Student: Which surface of the target, a bacterial Cro/Cl family transcriptional regulator, does this minibinder cover?
Target sequence: MKTSTVIEYYGSQVAVARALGIRAPSVAGWGEHPPMLRQLQIERLTDGALRAEWQPYSQQSQTEKQAQ
Starting binder: SVEGLGEGEAEVLQERLQRELMRAAREMKRPGADLEALFEEIRRALSTVMAIAELSPRLKRRPLKFSDKLERELNEAARMKAQ

Predicted structure:
């Protein structure tokens, strides 16, 4: 799932943060894809409407610089 | 299997499952790890943690908290495999 898709699903970054129980600046700090833990949470919360994607080759490694 | 659990028992089980998530994430970084099987184990354990929070009235009123360590371990495991 892409961060933009998640924000569109919930309507705003603040709404995403509320659904996950985290702070809005954390969501704003996401790169092109949410961290894997948050992707798994969102998949569960949306009952599979948004899918967590594990891509060990390329996309995961470049997200090392995202917020912690 | 979470039916009839007391609030203290549900909190203990949830904490154990979160430690299991951490252990599975670290196992993904080991040579020869079965990443697909470990990813499915992580998905199942997370679903169970969330289900416990939904079934326990006390935990349902609290937001689920996952450690920053768990997030780092999952991201590191993905980076290690991408090599």
């Amino acid at each position: 799932m892409k961060t933009s898709t998640v924000i569109e699903y919930y309507g705003s970054q603040v709404a995403v943060a509320r659904a996950l129980g985290i702070r809005a600046p954390s969501v704003a700090g996401w790169g092109e894809h949410p961290p894997m833990l948050r992707q798994l949470q969102i998949e569960r919360l949306t009952d599979g409407a948004l899918r967590a994607e594990w891509q060990p080759y390329s996309q995961q490694s470049q997200t090392e610089k995202q917020a912690q | 299997s979470v039916e009839g659990l007391g609030e203290g028992e549900a909190e203990v089980l949830q904490e154990r499952l979160q430690r299991e998530l951490m252990r599975a994430a670290r196992e993904m970084k080991r040579p020869g790890a079965d990443l697909e099987a470990l990813f499915e184990e992580i998905r199942r354990a997370l679903s169970t943690v969330m289900a416990i929070a939904e079934l326990s009235p006390r935990l349902k009123r609290r937001p689920l908290k996952f450690s920053d360590k768990l997030e780092r371990e999952l991201n590191e495991a993905a980076r290690m495999k991408a090599q």

Tutor: Mainly a helix bearing target M36, L37, R38, L40, Q41, E43, R44 and L45, plus a loop with W54, P56 and Y57. The binder meets them chiefly with its second and third helices. All structures and outcomes here are computed, not measured.

Student: Each mutant builds on the baseline, the best binder so far. What about F39V, E71Q and A82V? Binder F39 rests on target M36, L40 and W54, E71 touches L37 and pairs with R38, and A82 meets P56 and Y57.

Tutor: That mutant is predicted to bind worse, and its placement is uncertain. Losing the aromatic ring may matter, but no substitution is tested alone.

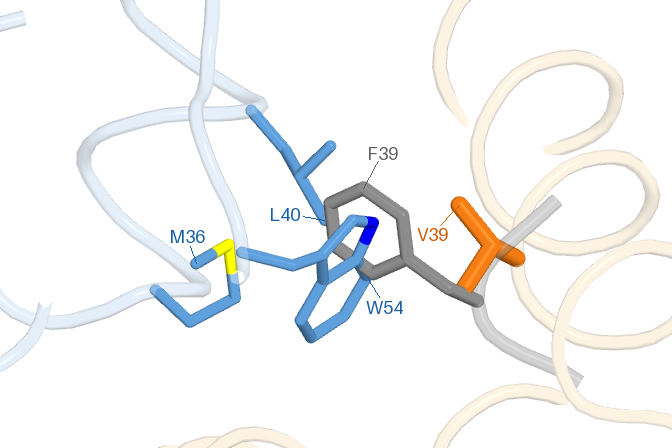
F39V near target M36, L40 and W54, with the old side chain gray, the new orange and the target blue. Only one of the repeated predictions is pictured each time, with dashes for its possible hydrogen bonds; the text counts only contacts that most of the models share.

Student: And L35V with P63Y? Binder L35 has no stable contact, and P63 grazes target G21.

Tutor: This one is far more likely to bind, by the model, and becomes the baseline. In helix 2, V35 packs against target W54; in helix 3, Y63 hydrogen-bonds to target Q41. Either new contact could explain the gain.

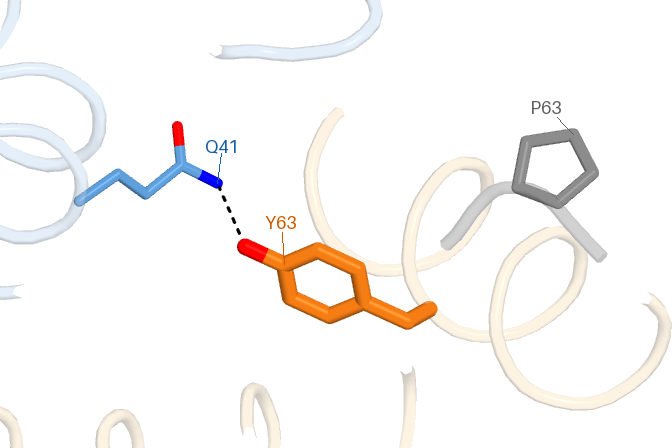
P63Y and target Q41, with the old binder overlaid on the new pose.

Student: What about E71K and Q83R? Binder E71 now lies against target P35, L37 and R38, keeping its salt bridge; terminal Q83 has no lasting partner.

Tutor: Predicted binding is about the same, so the baseline stays. K71 touches target L37 and Q68 but sits near the likewise positive R38, while R83 remains free. That salt bridge seems dispensable here.

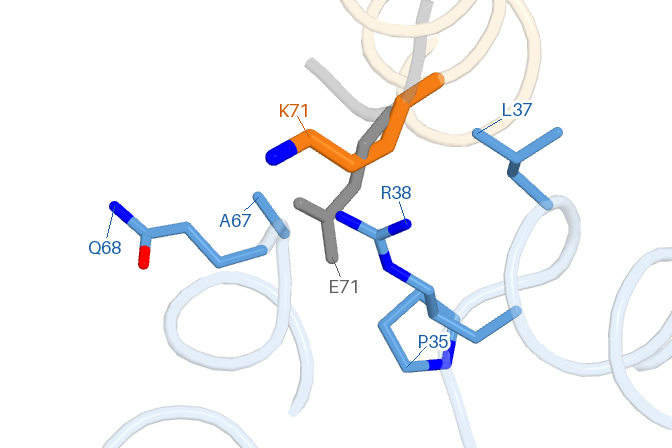
E71K near target P35, L37, R38 and Q68.

Student: How do L46F, M50I and R79K fare? In helix 2, L46 covers target L37 and L40, and M50 spans Q41, R44 and L45. Binder R79 has no steady contact.

Tutor: They are predicted to bind worse. F46 adds target Q41 and K79 reaches Y57, but I50 keeps only R44, and binder S47 loses its hydrogen bond to that arginine. Branched isoleucine may lack methionine's reach.

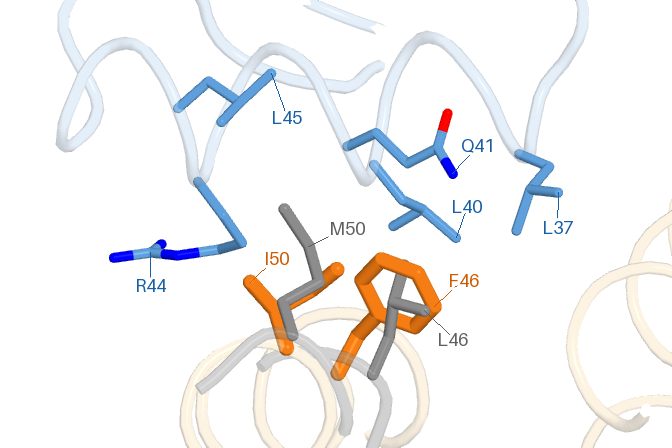
L46F and M50I beside target L37, L40, Q41, R44 and L45.

Student: What of A10G and L21M, in helix 1? Neither old residue holds a target contact.

Tutor: The mutant is predicted to bind better and is carried forward. Neither new residue engages the target either. Binder L46 picks up target Q41, but the contacts don't clearly explain the improvement.

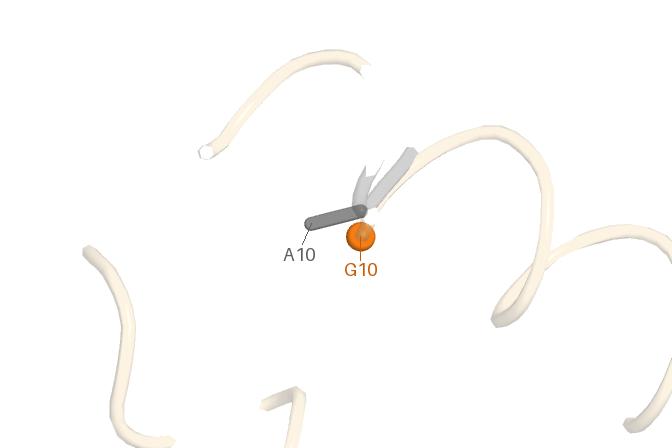
A10G, with no target residue close enough to show.

Student: And E36L, E40D and T48I? These helix 2 positions also lack stable contacts.

Tutor: Together they make the binder more likely to bind, by the model, giving a new baseline. Binder L36 settles against target W54, and binder R43 gains a hydrogen bond to the backbone of target A52. D40 and I48 stay unengaged. Leucine plausibly suits the tryptophan ring better than charged glutamate, though its effect isn't isolated.

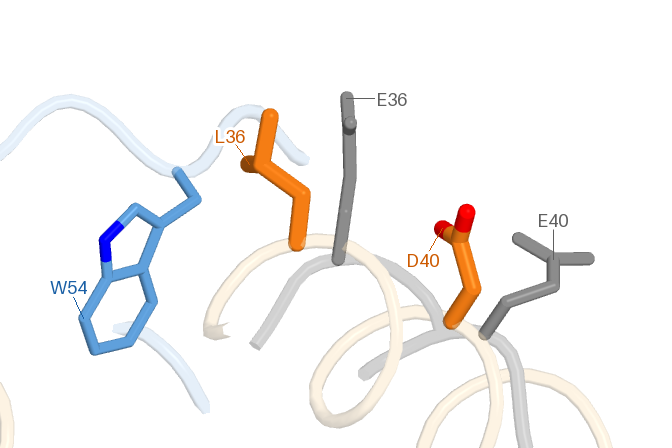
E36L and E40D near target W54.

Student: What happens with R43K and D68Y? Besides that backbone bond, binder R43 touches target L40 and pairs with E43. Binder D68 forms a salt bridge with target R38.

Tutor: Binding is predicted to be far worse. K43 keeps its salt bridge but misses the backbone bond, perhaps because lysine lacks arginine's broad hydrogen-bonding tip. Y68 only brushes target I22 and R38, and binder S67 loses its hydrogen bond to R38. Either substitution could be responsible.

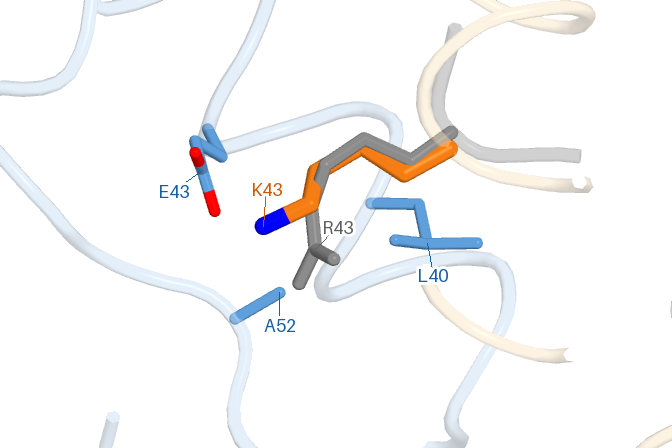
R43K with target L40, E43 and A52.

Student: And L46Q with M50I? Binder L46 contacts target L37, L40 and Q41; M50 contacts Q41, R44 and L45.

Tutor: By the model, this mutant is far less likely to bind. Q46 puts a polar amide against the target's leucines, and I50 retains only Q41. Both probably weaken the central packing.

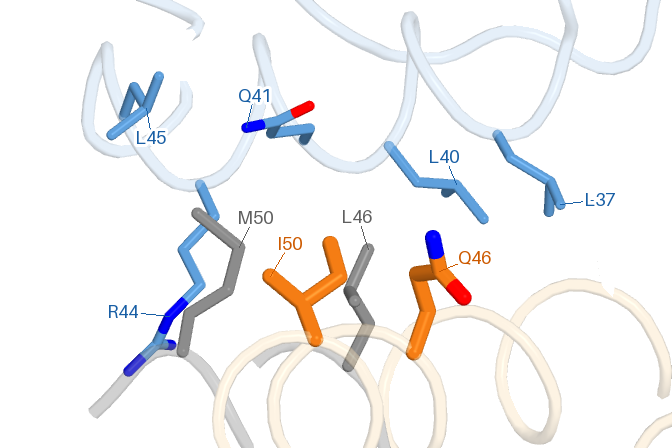
L46Q and M50I against target L37, L40, Q41, R44 and L45.

Student: How about L64Y, L70I and A82K, along helix 3? The old residues touch target G21, L37 and, lightly, P56 and Y57, respectively.

Tutor: The prediction is essentially unchanged, and the baseline stands. Y64 and I70 keep the same partners, while K82 grazes target Q66 instead. These positions appear to allow some variety.

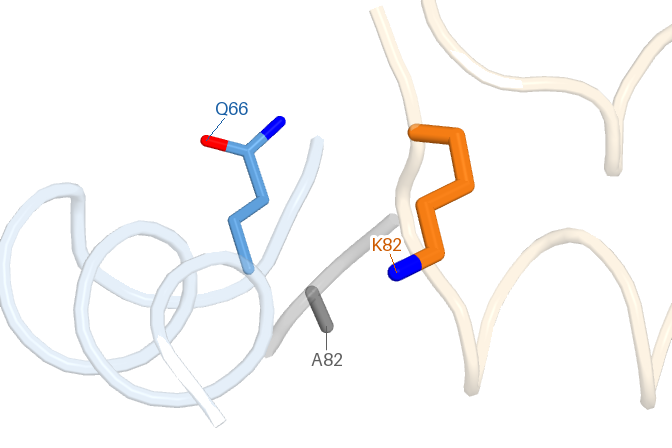
A82K near target Q66, with the old binder overlaid on the new pose.

Student: What about E71D and Q83E? Binder E71 has target P35, L37 and R38 as partners, and Q83 has none.

Tutor: The mutant is about as likely to bind, by the model, and isn't adopted. The shorter D71 gives up target P35 but keeps L37 and the R38 salt bridge; E83 stays free. Glutamate's extra length seems unnecessary.

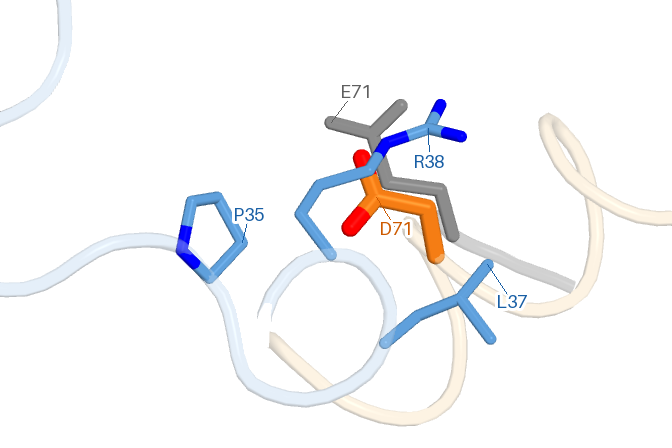
E71D beside target P35, L37 and R38.

Student: And M50I, E71A and Q83M? Again, binder M50 spans target Q41, R44 and L45, E71 meets P35, L37 and R38, and Q83 is unengaged.

Tutor: These are predicted to bind far worse. I50 holds only target R44, A71 only L37, and M83 nothing steadily. Since lysine is tolerated at 71, I suspect lost packing at 50 and 71 more than lost charge.

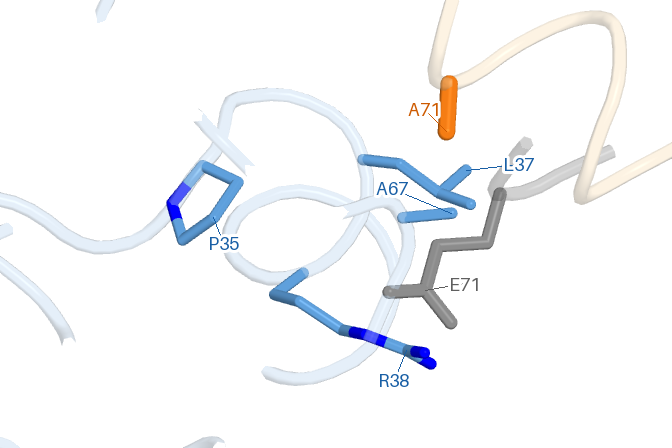
E71A near target P35, L37 and R38.

Student: What do L46Y and Y63F do? Binder L46 sits on target L37, L40 and Q41, and Y63 hydrogen-bonds to Q41.

Tutor: They leave the binder far less likely to bind, by the model. Y46 keeps those partners and hydrogen-bonds to target Q41 itself, but F63, lacking the hydroxyl, loses steady contact. Binder R43 also loses its backbone bond. The missing hydroxyl or crowding at 46 could be the cause.

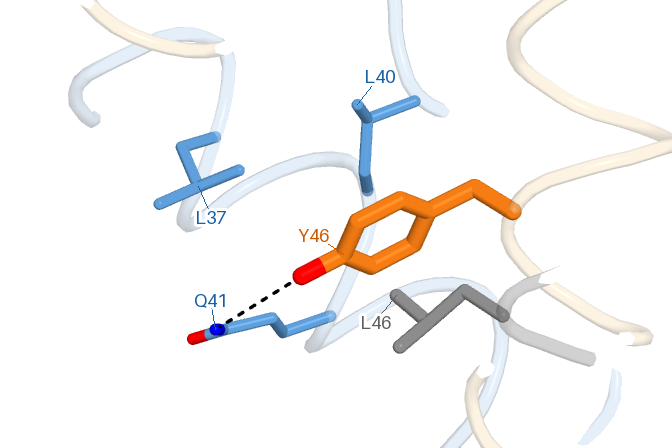
L46Y among target L37, L40 and Q41.

Student: And S47W with Q83K? Binder S47 hydrogen-bonds to target R44, while Q83 has no regular partner.

Tutor: Predicted binding is worse. W47 lies against target E43 and R44 and bonds to the L40 backbone, but the R44 hydrogen bond goes, as does binder L46's contact with Q41. K83 stays free. The bulky ring may disturb neighboring packing.

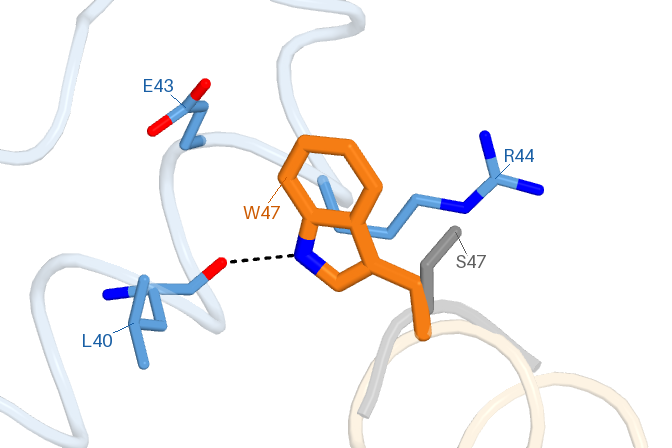
S47W with target L40, E43 and R44.

Student: What about M50Y, S67Q and E71L? Binder M50 covers target Q41, R44 and L45, S67 bonds to R38, and E71 meets P35, L37 and R38.

Tutor: This combination is predicted to bind far worse. Q67 keeps the bond and adds target L37, but Y50 retains only R44 and L71 only L37. Binder Y63 loses target Q41, and L46 loses L37 and Q41. A rigid ring at 50 may fit poorly, though the blame can't be assigned.

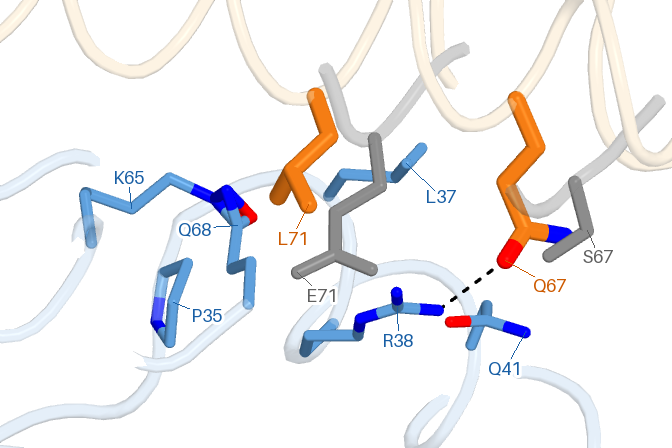
E71L and S67Q near target P35, L37, R38 and Q41.

Student: How do F39W and S67N compare? Binder F39 nestles among target M36, L40, A52 and W54, and S67 bonds to R38.

Tutor: The mutant is less likely to bind, by the model. W39 loses target A52, as does binder R43. N67 touches target L37 and bonds to Q41 instead, and binder D68's salt bridge disappears. Tryptophan may be too large here, or the rearrangement near R38 may be costly.

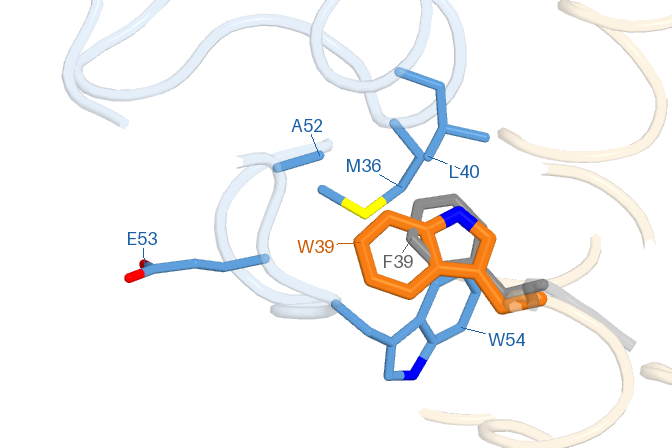
F39W among target M36, L40, A52 and W54.

Student: And L36I, Y63L and L70F? Binder L36 leans on target W54, Y63 bonds to Q41, and L70 touches L37.

Tutor: It is predicted to bind far worse, with no reliable placement from which to read contacts. Leucine cannot make tyrosine's hydrogen bond, but the other substitutions may contribute too.

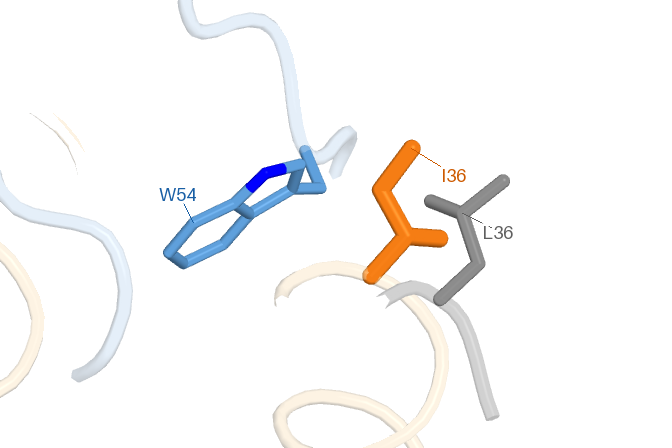
L36I near target W54, with the mutant overlaid on the baseline's pose.

Student: Which design comes out best?

Tutor: The one carrying A10G, L21M, L35V, E36L, E40D, T48I and P63Y. It is predicted to bind far better than the start, with a confidently modelled interface.
Final binder: SVEGLGEGEGEVLQERLQREMMRAAREMKRPGADVLALFDEIRRALSIVMAIAELSPRLKRRYLKFSDKLERELNEAARMKAQ

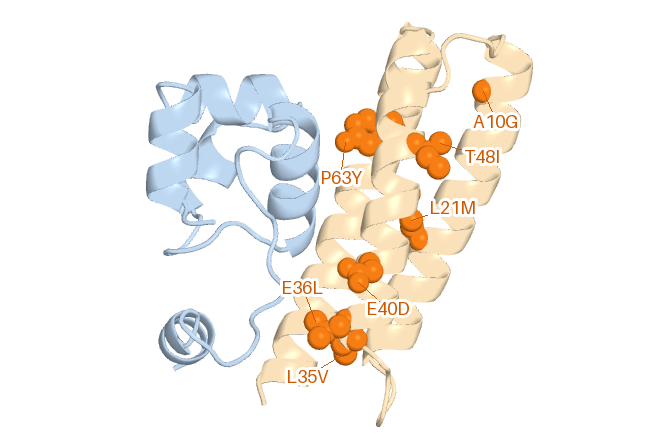
The final complex, target pale blue and binder pale orange, with side chains that differ from the start as orange spheres.

Student: So what does this target want?

Tutor: The predictions favor nonpolar side chains around target W54: binder M28, V35, L36, F39 and A78. Along the target helix they favor leucine at binder 46, flexible methionine at 50, and aliphatic residues at 70 and 74 against target L37. Among polar contacts, they favor binder R43 reaching target E43 and the A52 backbone, small S47 bonding to target R44, and Y63 bonding to target Q41. Binder S67, D68 and E71 surround target R38, although the charge at 71 looks negotiable, as do the residues at 64, 82 and 83.

They disfavor resizing binder F39, aromatic or polar replacements at 46, bulk at 47, isoleucine or tyrosine at 50, and losing the hydroxyl at 63. Each of those comes with other substitutions, so these warnings remain inferences.